Edits to a minibinder against CD209 antigen-like protein C

The target was CD209 antigen-like protein C from Neoheterodontei.

Target sequence: MTPRLIRVTIRNAKMWWNICALHLLLTTILVASACPNGWITFNGNCYSFVTTKQTWFHAAKACRDLDAKLVDVKSKDEEEFLKRTIKHQHVHDNPQTIGYWTSGNDLAVEGTWVWGYPEGIPMTTTDWFRGEPNNHWYDGREEDCVALWGHDSHAYQWNDQPCDIQDFYICKAADDVDVIG

Starting binder sequence: MSEERAERLIQRAEEIFEAVETTDLDADEFFDLMVDFHDIYKELEKLTGTDFTKTYRENVRELYQLFQKSKQ

Computed backbone of the complex, before any changes:
């Protein structure tokens, strides 16, 4: 490189550094404004892990009152994120006592598992705990709703449960910024 | 008495069926009625000591079918 090219490159590098810093600031501001305080960002969505126990219908209503929905699990990456987050939060807790409601249900059609209610979307990936769904609860009640349940190992795989069980829940919303691209 | 309260709860459940059958509800309005229906069912179980699980599930499915029919 000639001395002229080196000097021009250095000046342009300083200008580029300022432009990159401004883009980083704008990107940071947009991402920071996309999720409410206390919500966790993952892959263009915002998540709230709520540690107040509710029945499934009341958990779903609570999420909707926040302009969100009970979580649907659209990918392996999303599922691993949810599991890691729950496990981290509850590592010292008895995992058998820890469950988080999702939007998964078969309330409309027995045996047909969907995300959401009343407008259900077919499940495209599944991670049922071994032997689930079994539609069997210890008191004989049928199980129409899906939670991420710790079992004896902090598994947080899918478990069908009676919808009137009180569990924690996860709300999911798209962030305000379309980051596809 | 608890019999009178149970009768009022049954009346409210019947009103939900009528609303779903006769009203053009959106998904959010239908969902709100289903939250109310869930609460009615739980209160009826408390008042009567009766397990309504099968009846509840059958009614939830019927209400869903009525809602879907109203959207066609």
């Amino acid at each position: 490189m000639t001395p002229r090219l080196i000097r021009v490159t250095i000046r342009n590098a300083k200008m580029w550094w300022n432009i990159c810093a401004l883009h980083l600031l704008l990107t940071t501001i947009l991402v920071a404004s996309a999720c409410p305080n206390g919500w966790i960002t993952f892959n263009g969505n915002c998540y709230s892990f709520v540690t107040t126990k509710q029945t499934w219908f009341h958990a779903a209503k609570a999420c909707r009152d926040l302009d969100a929905k009970l979580v649907d699990v659209k990918s392996k990456d999303e599922e691993e994120f949810l599991k890691r987050t729950i496990k981290h939060q509850h590592v010292h807790d008895n995992p058998q006592t820890i469950g988080y409601w999702t939007s998964g249900n078969d309330l409309a059609v027995e045996g047909t598992w969907v995300w959401g209610y009343p407008e259900g979307i077919p499940m495209t990936t599944t991670d049922w705990f071994r032997g689930e769904p079994n539609n069997h609860w210890y008191d004989g009640r049928e199980e129409d709703c899906v939670a991420l349940w710790g079992h004896d190992s902090h598994a947080y795989q899918w478990n069908d449960q009676p919808c009137d069980i009180q569990d924690f829940y996860i709300c999911k919303a798209a962030d305000d910024v379309d980051v596809i691209g | 008495m608890s019999e009178e309260r149970a009768e009022r709860l049954i009346q409210r459940a019947e009103e939900i069926f009528e609303a779903v059958e006769t009203t053009d509800l959106d998904a959010d309005e239908f969902f709100d009625l289903m939250v109310d229906f869930h609460d009615i069912y739980k209160e009826l179980e408390k008042l009567t000591g009766t397990d309504f699980t099968k009846t509840y599930r059958e009614n939830v499915r019927e209400l869903y079918q009525l809602f879907q029919k109203s959207k066609q």

All structures and binding effects described here were computed, and none should be taken as an experimental measurement.

1. Val35Glu, in the binder's second helix, sharply reduced predicted binding. Valine had rested against target Phe57 and Lys61, whereas glutamate lay against His58 and Lys61. The pose shifted, and binder Phe30 lost target Tyr117 and Pro118. A charged group probably suited the edge of the Phe57 ring poorly. The starting binder remained the working design.

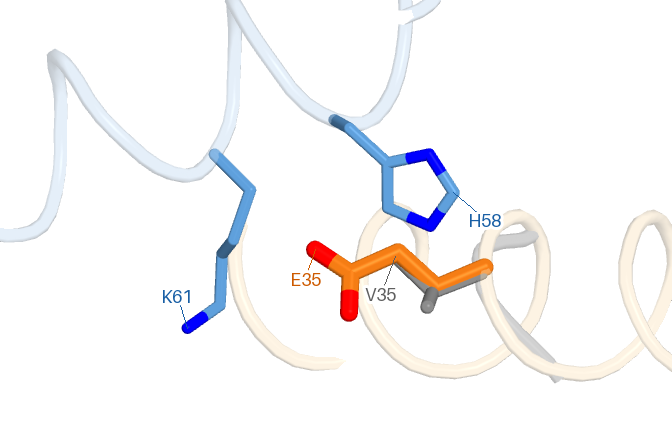
Val35Glu near target His58 and Lys61, with the old binder laid onto the new pose (old side chain gray, new orange, target residues blue). Throughout, dashed lines are the polar contacts of just the one model drawn; the text counts only contacts that most of the models share.

2. Arg57Asn, in the third helix, left predicted binding essentially unchanged and was not kept. Arginine had formed salt bridges with target Glu110, Glu142 and Asp144, while asparagine only touched Glu142. Those bridges apparently added little, perhaps because pairing charges means stripping water from them.

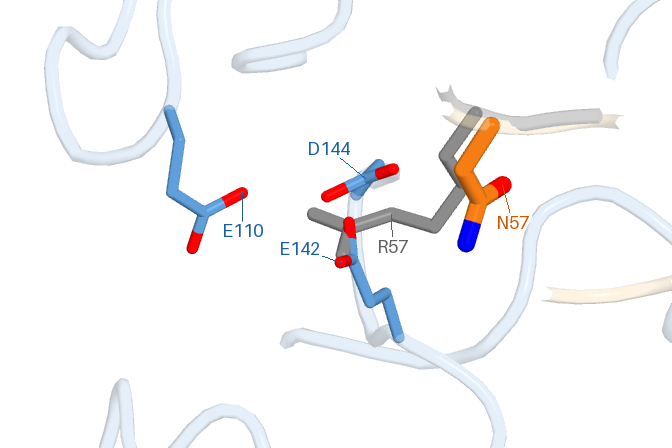
Arg57Asn with target Glu110, Glu142 and Asp144.

3. The mutant combining Ala27Phe, Asp28Val and Asp39Asn was predicted to bind far more weakly and was discarded. In this order, the original second-helix residues had contacted target Pro118 and Glu119, paired with Arg64, and hydrogen-bonded to His58. The mutant could not be placed reliably on the target, so contacts could not explain the loss.

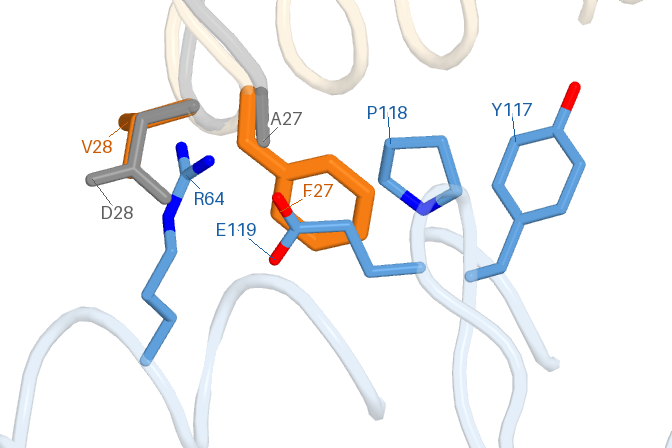
Ala27Phe and Asp28Val, with the mutant laid onto the earlier pose beside target Arg64, Tyr117, Pro118 and Glu119.

4. With His38Phe, Arg57Met and Phe67Leu, predicted affinity decreased steeply, and the set was dropped. Phe38 gave up histidine's hydrogen bond to target Thr55 but lay against Thr55, Phe57, His58 and Asp164. Met57 traded salt bridges for packing on target Leu107 and Asp144, and Leu67 still reached Pro118. This mutant alone could not separate the effects.

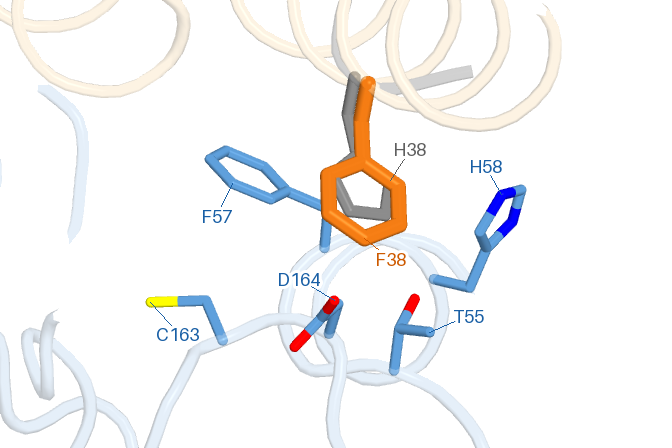
His38Phe with target Thr55, Phe57, His58, Cys163 and Asp164.

5. Phe31Glu, Met34Leu and Ile40Val together greatly reduced predicted binding and were not adopted. Glu31 gained a salt bridge to target Arg64 and a hydrogen bond to Tyr117, but lost the ring's contacts with Phe57 and Lys61. Leu34 kept methionine's partners, and position 40 made no lasting contact. Losing the ring was a plausible cause, though it was not isolated.

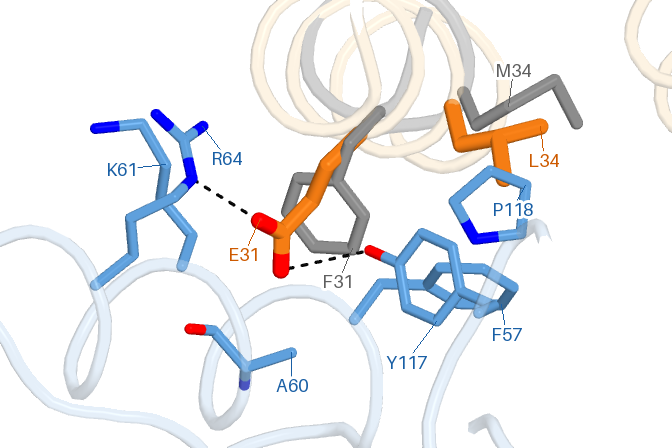
Phe31Glu and Met34Leu with target Phe57, Ala60, Lys61, Arg64, Tyr117 and Pro118.

6. His38Phe alone improved predicted binding, and this mutant became the working design. In place of the hydrogen bond to target Thr55, the new second-helix ring packed against Thr55 and Cys163 while retaining Phe57 and Asp164. The site seemed to value a broad nonpolar face over a polar bond. This also pointed to the accompanying edits, or the combination, as the problem in mutant 4.

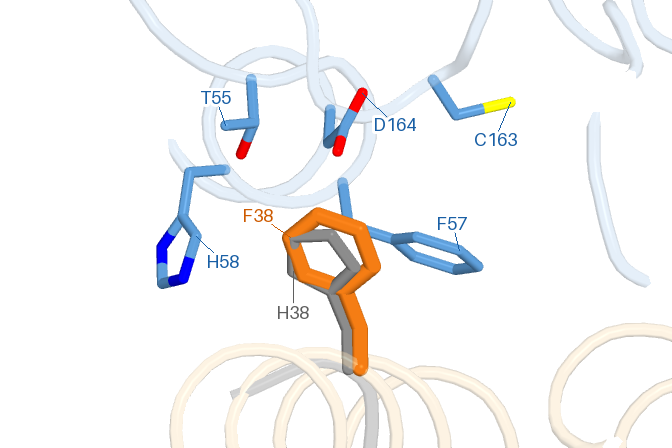
His38Phe with target Thr55, Phe57, His58, Cys163 and Asp164.

7. Predicted affinity decreased with Phe31Met, so phenylalanine stayed. Methionine kept target Phe57 and Arg64 but left Ala60 and Lys61 for Tyr117 and Pro118. Hydrophobicity alone seemed insufficient here, and a flat, rigid ring probably fitted the target helix better than a flexible chain.

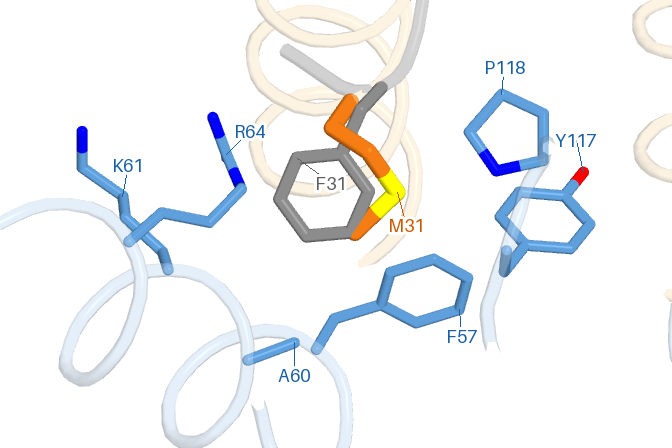
Phe31Met with target Phe57, Ala60, Lys61, Arg64, Tyr117 and Pro118.

8. A mutant carrying Phe31Met, Arg57Ile and Arg61Tyr was predicted to bind much more weakly and was set aside. Met31 sat as in mutant 7, and Ile57 touched only target Glu142. The binder's third-helix Arg61 had hydrogen-bonded to the backbone of target Asp106 and Leu107 and paired with Glu110 and Asp144. Tyrosine merely packed against that loop. The drop exceeded that of Phe31Met alone, suggesting a further cost from the arginine replacements.

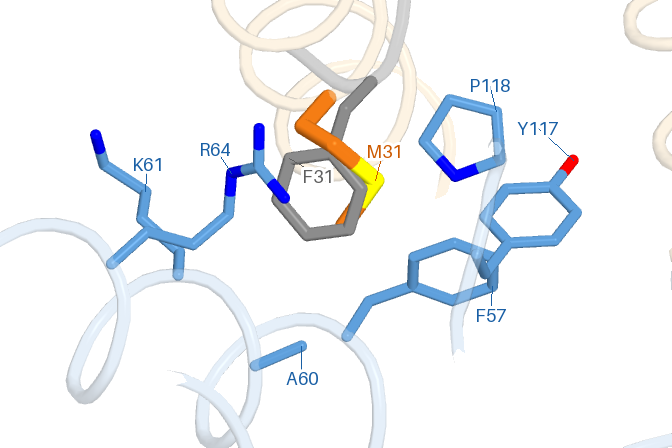
Phe31Met with target Phe57, Ala60, Lys61, Arg64, Tyr117 and Pro118.

9. Asp32Lys, Phe38Leu and Arg57Ser caused a large decrease in predicted affinity and were not retained. Lys32 placed a positive charge against target Lys61, Leu38 lost Phe57 and Cys163, and Ser57 made no salt bridges. Binder Phe30 also came away from target Tyr117 and Pro118. Charge repulsion and the missing ring could both have contributed.

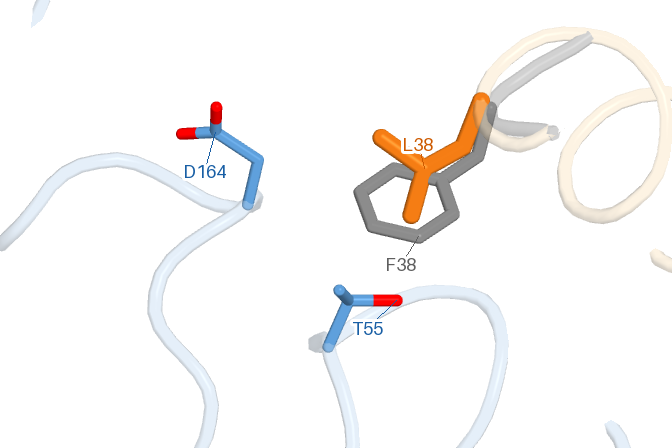
Phe38Leu with target Thr55 and Asp164, the old binder laid onto the new pose.

10. Tyr64Met, in the third helix, reduced predicted binding and was rejected. Methionine touched the same target residues, Ala108, Tyr117 and Pro118, but could not hydrogen-bond to the Pro118 backbone. The loss probably reflected the missing hydroxyl, the missing ring, or both.

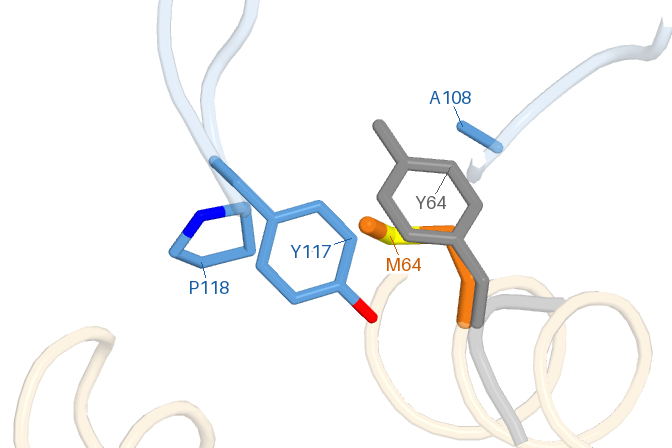
Tyr64Met with target Ala108, Tyr117 and Pro118.

11. After Lys69Glu, predicted binding was about the same, and the working design stood. Neither side chain at this third-helix position made a persistent target contact, which likely explained why reversing the charge mattered so little.

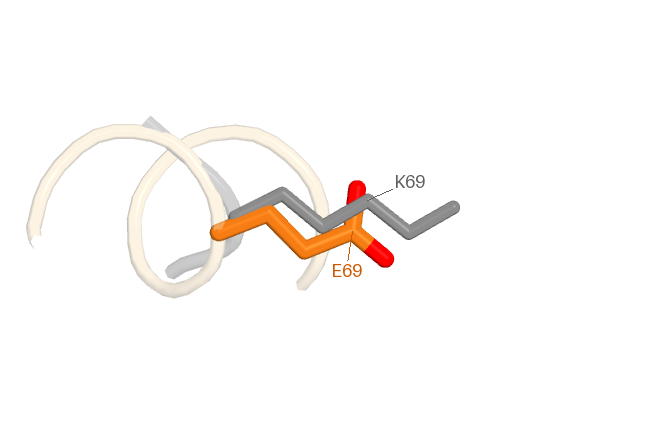
Lys69Glu, with no target residue close enough to draw.

12. Arg57Lys had no appreciable effect on predicted affinity and was not carried forward. Lysine preserved the salt bridges to target Glu110, Glu142 and Asp144. Since asparagine had been tolerated without them, the position appeared to be permissive.

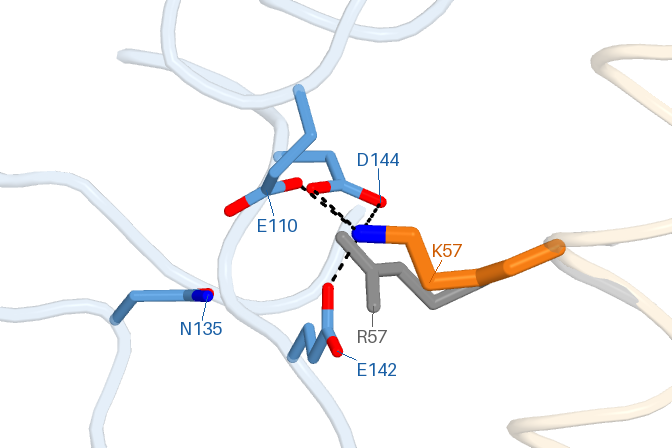
Arg57Lys with target Glu110, Asn135, Glu142 and Asp144.

13. The Met34Asn mutant was predicted to bind about as tightly as the working design and did not replace it. Asparagine, in the second helix, still met target Phe57 and Tyr117 and added a hydrogen bond to Tyr117. Meanwhile, binder Tyr64 lost its bond to the target's Pro118 backbone, so gain and loss may have cancelled.

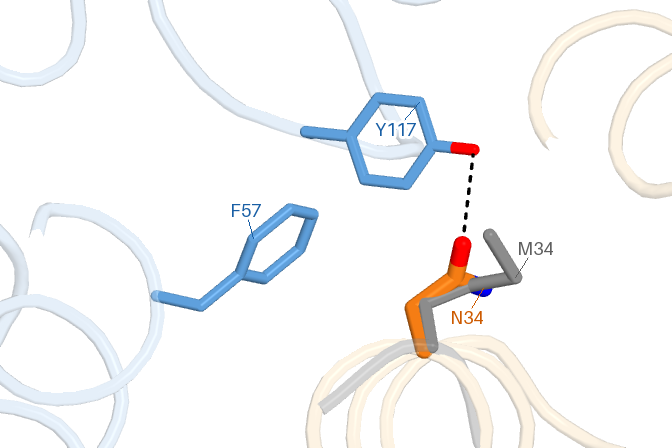
Met34Asn with target Phe57 and Tyr117.

14. Asp28Asn left predicted binding effectively unchanged and was not taken up. The salt bridge to target Arg64 gave way to a backbone hydrogen bond with the same residue, suggesting that a negative charge was unnecessary here.

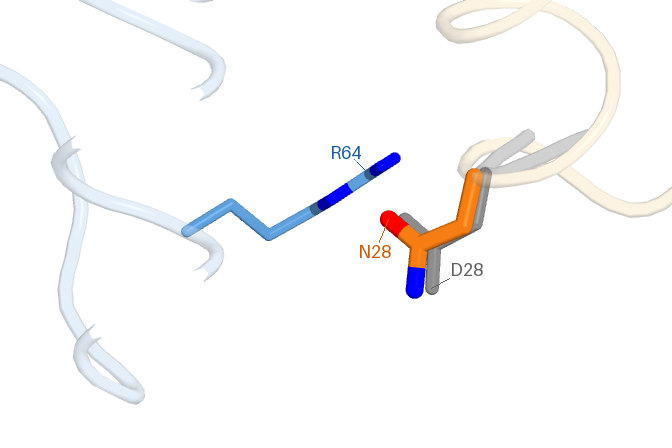
Asp28Asn with target Arg64.

15. With Asp28Ser, Asp32Met and Val60Ala, predicted affinity increased, and all were carried into the working design. Ser28 gave up the salt bridge and only grazed target Arg64. Met32 packed against target Lys61, which aspartate had hardly reached, perhaps using the nonpolar stem of the lysine. Third-helix Ala60 stayed marginal to the interface, while neighbouring Arg61 gained contact with target Ala108. No edit could be credited individually.

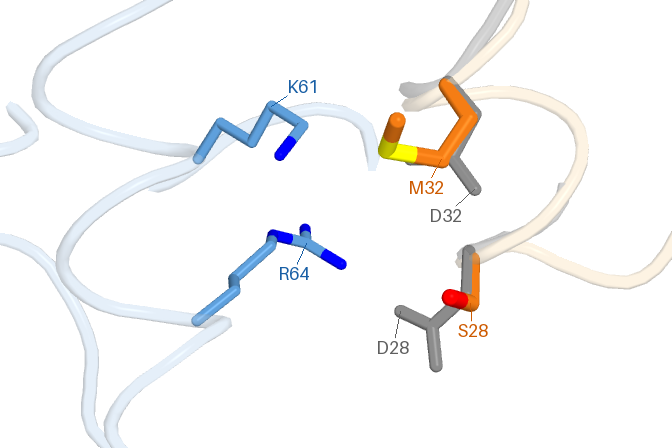
Asp32Met and Asp28Ser with target Lys61 and Arg64.

16. Ser28Tyr, Asp39His and Arg61Ala strongly reduced predicted binding and were discarded. Tyr28 leaned on target Arg64, but His39 lost aspartate's hydrogen bond to His58, and Ala61 lost all of arginine's backbone bonds and salt bridges. Binder Val35 also left target Phe57. The missing polar anchors probably outweighed the added packing, though their shares were unknown.

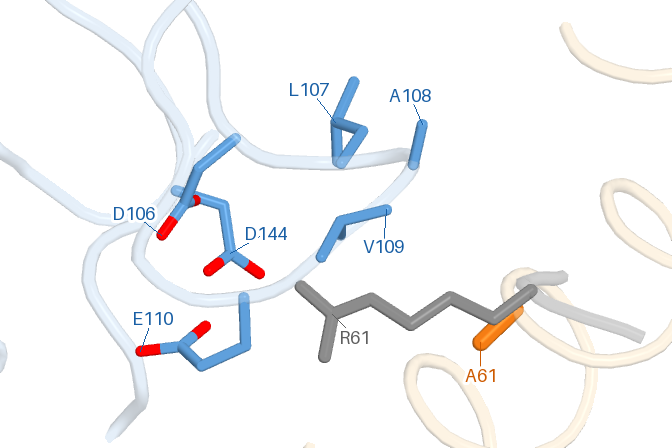
Arg61Ala with target Asp106, Leu107, Ala108, Val109, Glu110 and Asp144.

17. Phe30Val, in the second helix, was predicted to bind far more weakly and was not kept. Valine still touched target Tyr117 and Pro118, yet binder Phe31 lost target Phe57, and binder Arg61 lost its backbone bonds to Asp106 and Leu107. The larger ring may have helped to hold both helices in position.

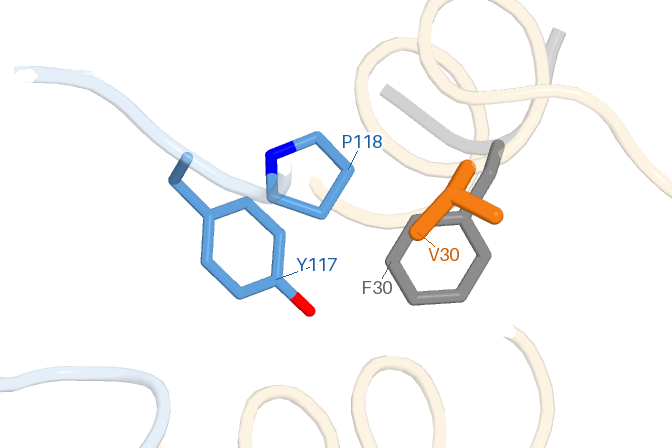
Phe30Val with target Tyr117 and Pro118.

The best design overall was mutant 15, which carried Asp28Ser, Asp32Met, His38Phe and Val60Ala. It was predicted to bind more tightly than the starting binder, with a confidently modelled interface.

Final binder sequence: MSEERAERLIQRAEEIFEAVETTDLDASEFFMLMVDFFDIYKELEKLTGTDFTKTYRENARELYQLFQKSKQ

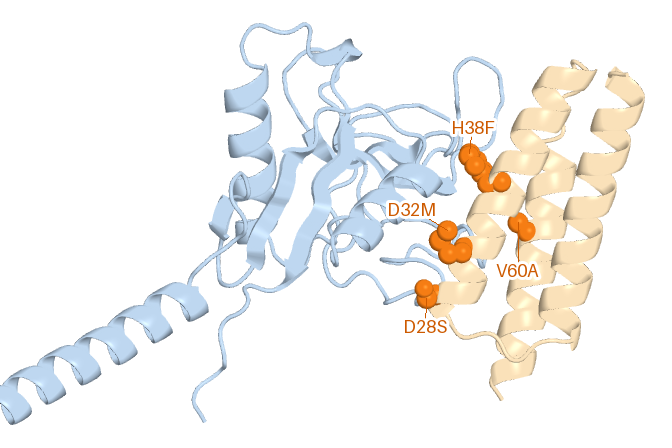
The final complex, with the target pale blue, the binder pale orange and the side chains that differ from the start as orange spheres.

Against this target, the predictions favored aromatic side chains at the main packing sites. These were binder Phe30 and Tyr64 against target Tyr117 and Pro118, binder Phe31 along the target helix from Phe57 to Arg64, and binder Phe38 between target Thr55, Phe57 and Cys163. Nonpolar Val35 beside target Phe57 was preferred to glutamate.

On evidence from combined edits only, the predictions also favored keeping binder Arg61 against the target's Asp106 to Glu110 loop and binder Asp39 against target His58, and pairing Met32 with small residues at binder positions 28 and 60. Binder positions 34, 57 and 69 tolerated the single edits tried, and position 28 did not need its charge. The changes to avoid were swapping the key rings for aliphatic or charged side chains, putting an acid at position 35, and probably stripping out Arg61.